User: The target is a thioredoxin family protein from Rhodocyclales, possibly one domain of it: MALDASELSRAADLRAEAAAAARTGQPLIVIYSRDDCRFCQTIKREYLGPMAADTQRGKRLMIREIGQDRDTPLIDFQGQPTTHAAFATREKIKLVPVVAFYGPNGRKLAEPIVGTRLPDFYQSYLDDAIEQASRKLKQP

The starting minibinder has 77 residues: GLSPRLRRLLRALEAKGLLPKKVLKEIEAGNEELLRRFLRAMKAAPPEFYKGYDVDYPSYQAVEDTVEEIVEALAAQ

A model of the two together, with the target as the first chain:
Amino acid sequence: MALDASELSRAADLRAEAAAAARTGQPLIVIYSRDDCRFCQTIKREYLGPMAADTQRGKRLMIREIGQDRDTPLIDFQGQPTTHAAFATREKIKLVPVVAFYGPNGRKLAEPIVGTRLPDFYQSYLDDAIEQASRKLKQP
Amino acid sequence: GLSPRLRRLLRALEAKGLLPKKVLKEIEAGNEELLRRFLRAMKAAPPEFYKGYDVDYPSYQAVEDTVEEIVEALAAQ
């Protein structure tokens, strides 16, 4: 069965994924979600999925999903095994969606986007955060 | 351009994370239609859209009061 463009890769190894994104000057973008969260599905389908599928010269965004309540295996930023749910708890994720912007070693590169905000402006919130995160990666 | 009062109020909404920074810059550069679109979205938003913006934000009323001040400041231009 073919995957559609709205499906995001699940986070598997945050250390490797953040390092790979940083090598191209980009943050690792993580959405914390649940299957029963309607707005999470909207954000994934209408914003994050298309952005992850969009390839432009020299740029490809690294976007991953963490299921807040899933036992999906995950390697954390320190190289240690954990699960999506356990990691989300450590990150104090109480409400979904949350979109977070990480650099190597879990460096937080921008304020996370928590909740719905003004949905009509969600692309603008993403654009602001991605620009800030990319600038912060260039700072030693 | 925007009056000093209007600029201050818009920057307060940006500081709270409600008004995106790039949107604020376009509004400050003269995009009046974008300002009106933002104000319409703010007035149409259900109260739950304001929850969780800031754990110290005491009520939706402070956000609504700021929006009302912006509308008043815009009407005075």

How does it sit on the target?

Reply: Every structure and outcome here is a computed prediction, with no assay behind it. The binder covers a target loop, Thr116 to Phe121, and the helix after it. Binder Leu18, Phe38 and Met42 gather around target Leu118, while binder Val23, Arg37, Phe38 and Ala41 meet target Phe121. Binder Pro20 rests on the helix, and Phe49 and Tyr53 lie along the loop. The binder's backbone hydrogen-bonds to target Arg117, Tyr125 and Asp128.

User: Is the Y53V variant predicted to bind less well than the starting design?

Reply: Yes, less well. Binder Tyr53 lies against target Arg117, and with valine no reliable binding pose emerges. A short, branched side chain may be unable to reach the arginine. The starting design remains the running best.

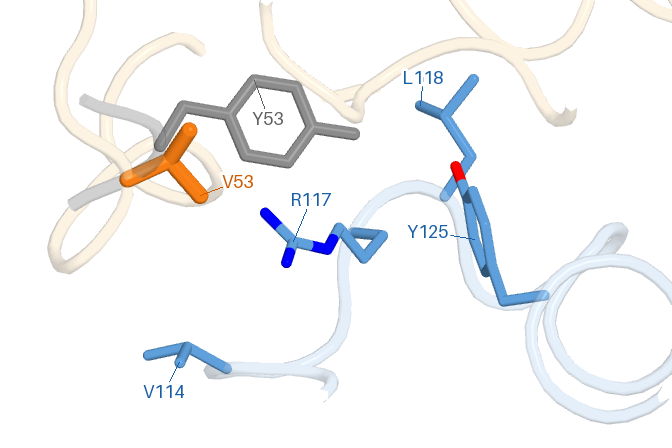
Y53V is shown with the old side chain gray, the new one orange, and target Val114, Arg117, Leu118 and Tyr125 blue. Throughout, dashed lines are the polar contacts of just the one model drawn; the description keeps to bonds found in a majority of the models.

User: Is predicted binding worse or better with A41P/F49K?

Reply: Far worse. Binder Ala41, in helix 3, touches target Phe121, and binder Phe49 touches target Thr116 and Pro119. The variant cannot be placed with confidence. Proline may distort the helix, and lysine puts charge where a ring packs, but this round cannot separate their effects.

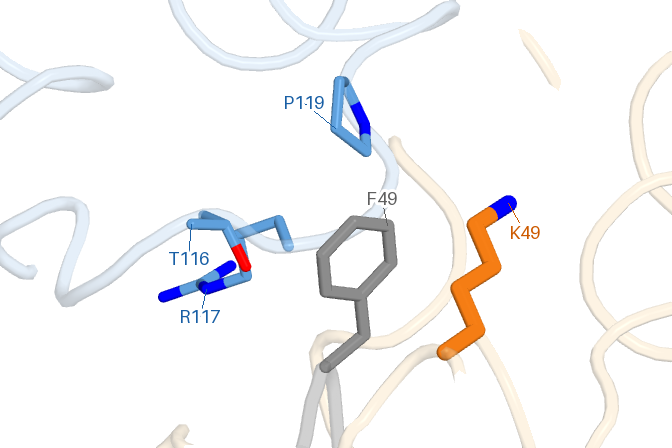
F49K is laid onto the earlier pose, beside target Thr116, Arg117 and Pro119.

User: If we make F49H, do we lose predicted affinity?

Reply: No, predicted affinity is about the same. Binder His49 still packs against target Pro119 and now bonds to Thr116 through its backbone, while binder Val55 picks up target Val114. A smaller, more polar ring seems adequate, but the running best is unchanged.

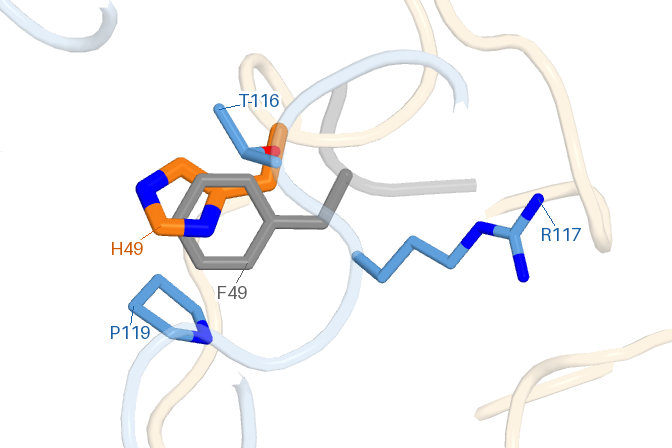
F49H is shown with target Thr116, Arg117 and Pro119.

User: Does L19M give the target a stronger predicted partner than the running best?

Reply: No, a roughly equivalent one, so it is not kept. Neither side chain at binder loop position 19 holds a lasting target contact, which may explain the tolerance. Binder Phe49 loses its contact with target Pro119 at no evident cost.

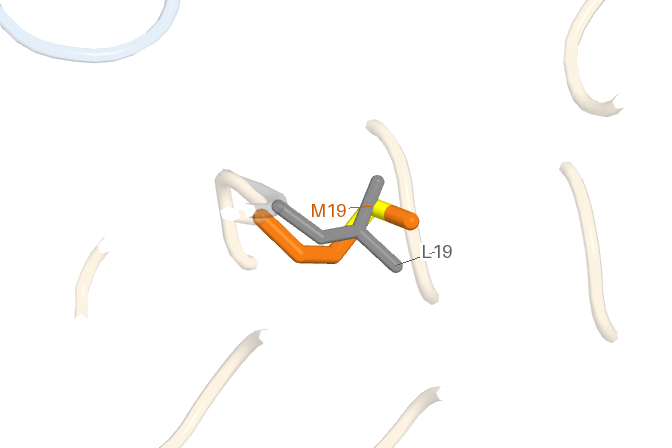
L19M is shown with no target residue close enough to draw.

User: Might the F49Y variant be expected to bind more poorly?

Reply: No, similar binding is expected. Binder Tyr49 keeps the packing against target Thr116 and Pro119, and binder Leu18 gains a contact with target Arg117. The added hydroxyl seems to offer little, and the mutation is not kept.

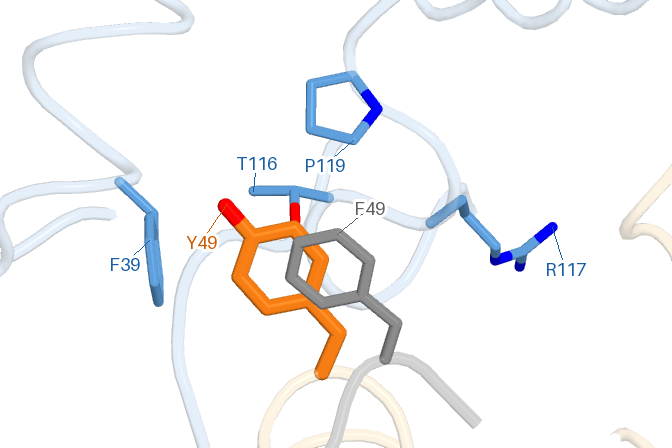
F49Y is shown with target Phe39, Thr116, Arg117 and Pro119.

User: Is the K21S/F49H variant predicted to bind less well than the running best?

Reply: No, it is predicted to bind better and becomes the running best. Binder Ser21 keeps the lysine's backbone hydrogen bond to target Asp128, while binder His49 loses the phenylalanine's contacts with target Thr116 and Pro119. These contacts do not explain the gain. Since F49H alone changes little, K21S or the combination is probably responsible. Serine often stabilizes the start of a helix and might do so for helix 2.

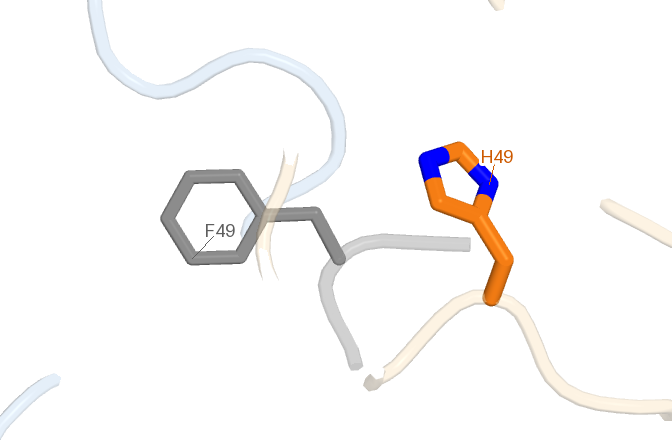
F49H is shown with the old binder laid onto the new pose and no target residue nearby.

User: Is modelled binding worse or better with K51R?

Reply: Worse, so the lysine stays. Neither residue at binder loop position 51 engages the target consistently, and both are positive. Binder His49 even gains a hydrogen bond to target Thr116, so the contacts leave the decline unexplained.

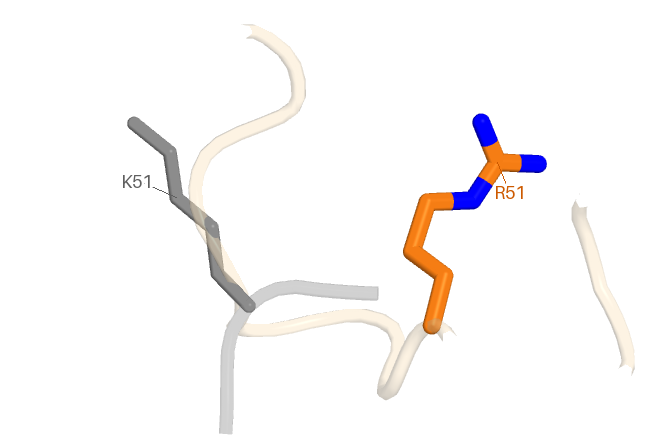
K51R is shown with the old binder laid onto the new pose and no target residue nearby.

User: If we make L18S/Y50W, do we lose predicted affinity?

Reply: Yes, predicted affinity falls sharply, and no dependable pose remains. In the running best, binder Leu18 packs against target Leu118 and bonds to Tyr125 through its backbone, while binder Tyr50 has no persistent contact. Serine removes nonpolar surface and tryptophan may crowd its loop, so either could be responsible.

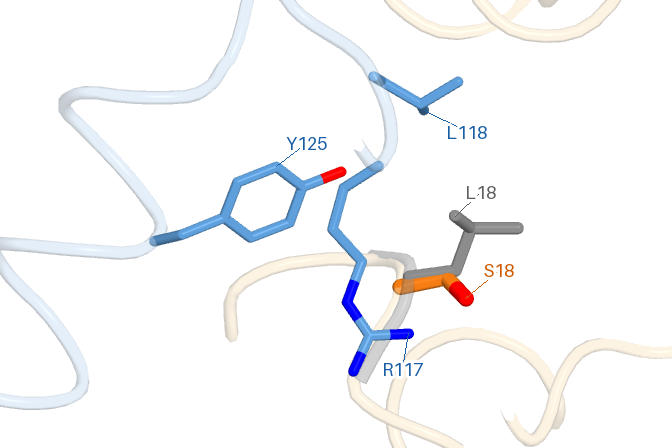
L18S is shown with target Arg117, Leu118 and Tyr125.

User: Does P20A/Y50F make a stronger partner in the predictions?

Reply: No, a much weaker predicted partner, whose placement is uncertain. The variant gives up binder Pro20, which sits against target Ser124 and Tyr125 and may stiffen its loop. Binder Tyr50 has no stable contact to lose, but this pair alone cannot assign the blame.

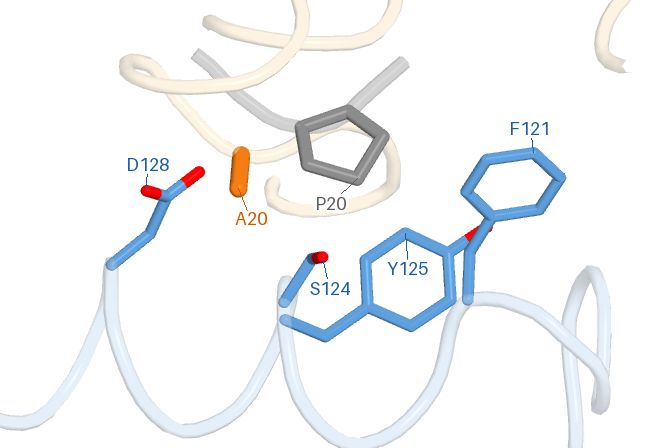
P20A is laid onto the earlier pose, beside target Phe121, Ser124, Tyr125 and Asp128.

User: Might A41D be expected to bind more poorly?

Reply: Yes, poorer binding is expected. Like the alanine, binder Asp41 touches target Leu118 and Phe121, but it brings a negative charge close to target Asp120. Repulsion and the cost of burying a carboxylate are plausible reasons.

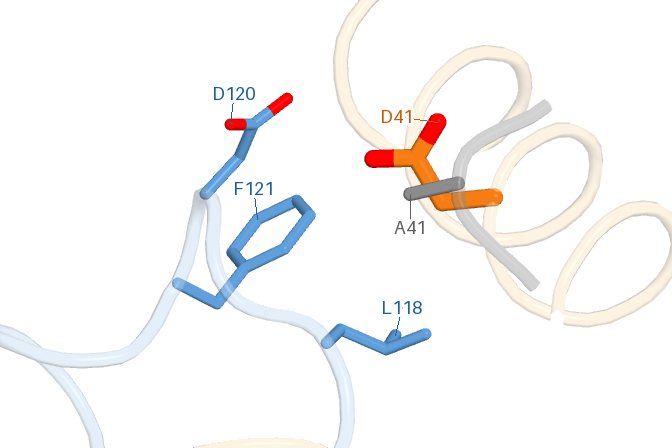
A41D is shown with target Leu118, Asp120 and Phe121.

User: Is the Y53L variant predicted to bind less well?

Reply: No, about as well, and the tyrosine stays. In the running best, binder Tyr53 lies against target Pro112 and Val114. Leucine meets target Arg117 instead, as does binder His49. A ring seems unnecessary here, and leucine may have the reach that valine lacks, though the backgrounds differ.

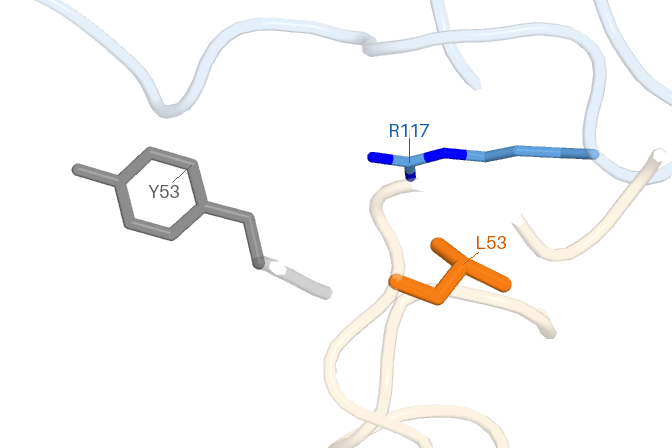
Y53L is shown near target Arg117, with the old binder laid onto the new pose.

User: Is computed binding worse or better with Y60K?

Reply: Better, and it joins K21S/F49H in the running best. Binder position 60, in helix 4, makes no sustained target contact before or after. The effect may be indirect, since lysine suits an exposed helix, but the contacts cannot confirm that.

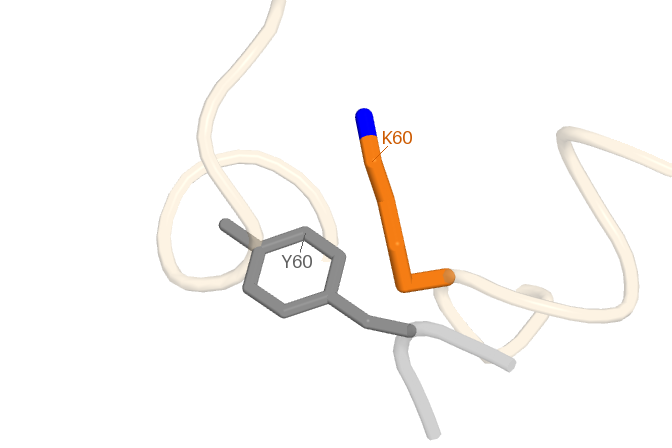
Y60K is shown with no target residue close enough to draw.

User: If we make Y50F, do we lose predicted affinity?

Reply: No, predicted affinity rises, and the mutation is carried forward. Binder Tyr50 now touches target Leu118. Phenylalanine keeps that contact, and binder Met42 regains its own with the same leucine. Removing the hydroxyl probably suits this nonpolar cluster. The result also points to P20A as the likelier culprit in P20A/Y50F, although that round lacks Y60K.

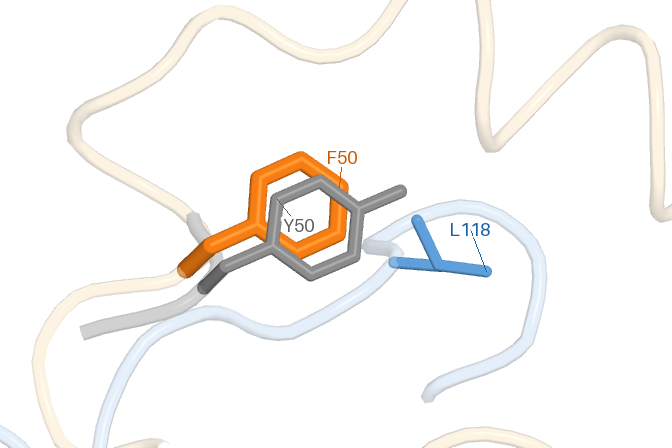
Y50F is shown with target Leu118.

User: Does L18N give the target a stronger predicted partner?

Reply: No, a far weaker one is predicted. Binder Asn18 keeps the backbone bond to target Tyr125 but loses the packing against Leu118, as does binder Met42. A new hydrogen bond from binder His49 to target Thr116 does not compensate. The leucine's nonpolar side chain appears important, which also fits L18S/Y50W.

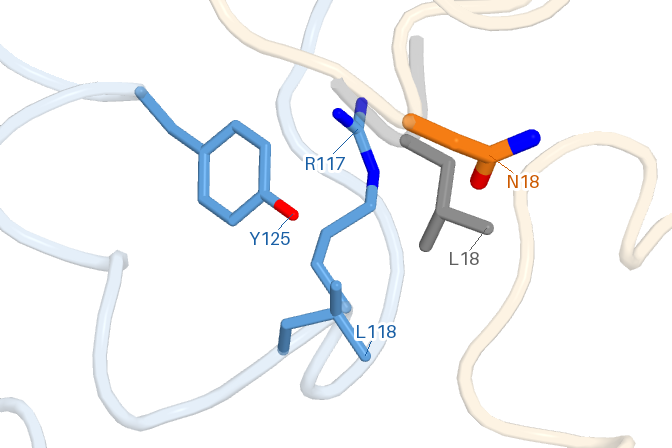
L18N is shown with target Arg117, Leu118 and Tyr125.

User: Might L34G be expected to bind more poorly?

Reply: Yes, poorer binding is expected. Binder position 34 only grazes target Phe121 either way. Elsewhere, binder Leu18 loses target Leu118, while binder Pro20 gains target Phe121. Glycine may loosen helix 3 and shift the neighbouring interface residues.

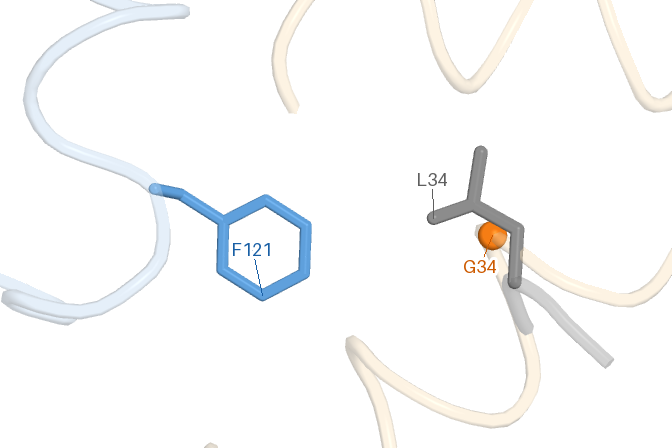
L34G is shown with target Phe121.

User: Is the V55E variant predicted to bind less well?

Reply: No, about as well, and it is not kept. Neither residue at binder loop position 55 stays in contact with the target, so the new charge can probably remain in water.

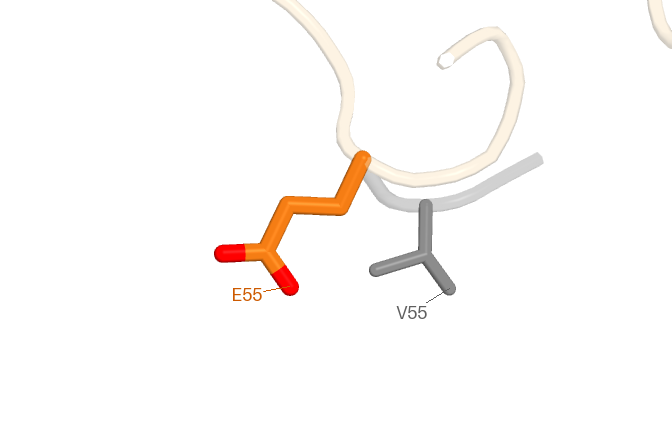
V55E is shown with no target residue close enough to draw.

User: Is predicted binding worse or better with M42L?

Reply: Worse. Binder Met42, in helix 3, packs against target Leu118, whereas leucine only brushes it. Both are nonpolar, so methionine's longer, more flexible chain probably makes the difference.

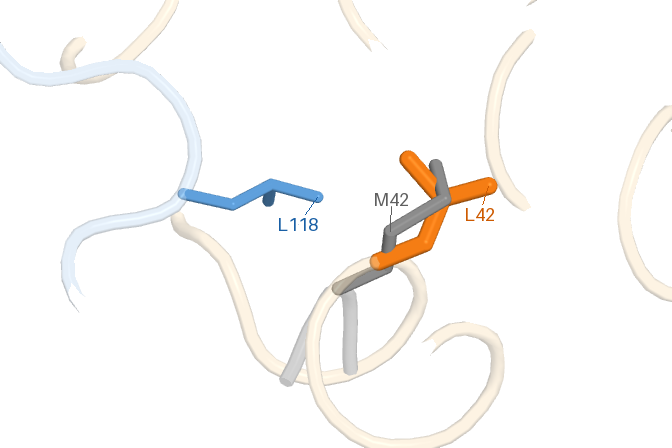
M42L is shown with target Leu118.

User: If we make K51R on this running best, do we lose predicted affinity?

Reply: No, predicted affinity is roughly unchanged, and the lysine stays. Binder Lys51 has no regular target contact, and arginine just skims target Leu95. Its earlier cost therefore seems to depend on the surrounding sequence.

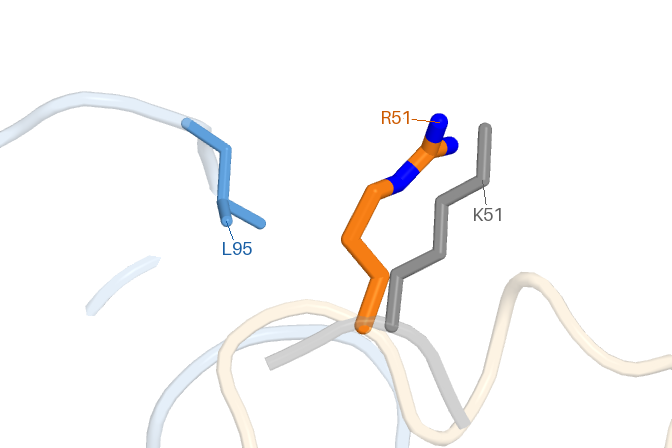
K51R is shown with target Leu95.

User: Which design is best overall?

Reply: The K21S/F49H/Y50F/Y60K design, predicted to bind far better than the start: GLSPRLRRLLRALEAKGLLPSKVLKEIEAGNEELLRRFLRAMKAAPPEHFKGYDVDYPSKQAVEDTVEEIVEALAAQ

Its interface is modelled with confidence and retains most of the starting contacts. Binder Phe50 joins the cluster around target Leu118. Binder His49 packs against target Thr116 and Pro119 and hydrogen-bonds to the backbone of Arg117, a residue that binder Tyr53 also bonds to. Binder Lys22 touches target Asp127 and forms a salt bridge with Glu131.

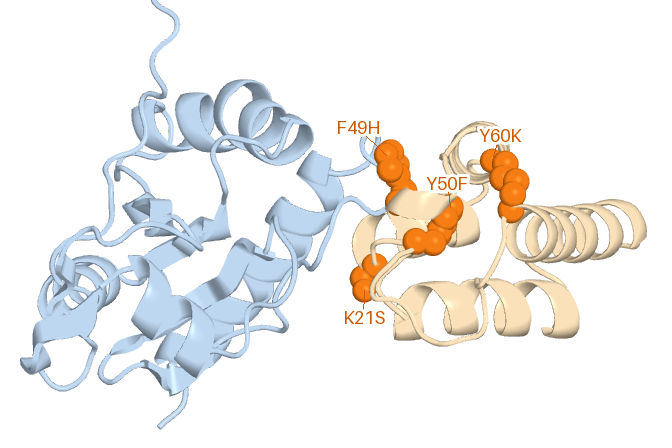
The final complex is shown with the target pale blue, the binder pale orange, and the side chains that differ from the start as orange spheres.

User: What does this target want from a binder?

Reply: The predictions favor a close nonpolar fit around target Leu118 and Phe121. On the binder, that means leucine at 18, methionine at 42, phenylalanine at 50 and alanine at 41, probably supported by Leu34. Binder Val23 and Phe38 share that surface, though no mutation probes them. Along the target helix, the favored designs keep binder Pro20 and the backbone bonds from Ser21 and Lys22 to target Asp128.

The binder's edges are more forgiving. Position 49 accepts several rings, 53 takes tyrosine or leucine, and lysine is favored over tyrosine at 60, outside the interface. The predictions argue against a polar residue at 18, negative charge at 41 near target Asp120, glycine at 34, leucine at 42 and valine at 53.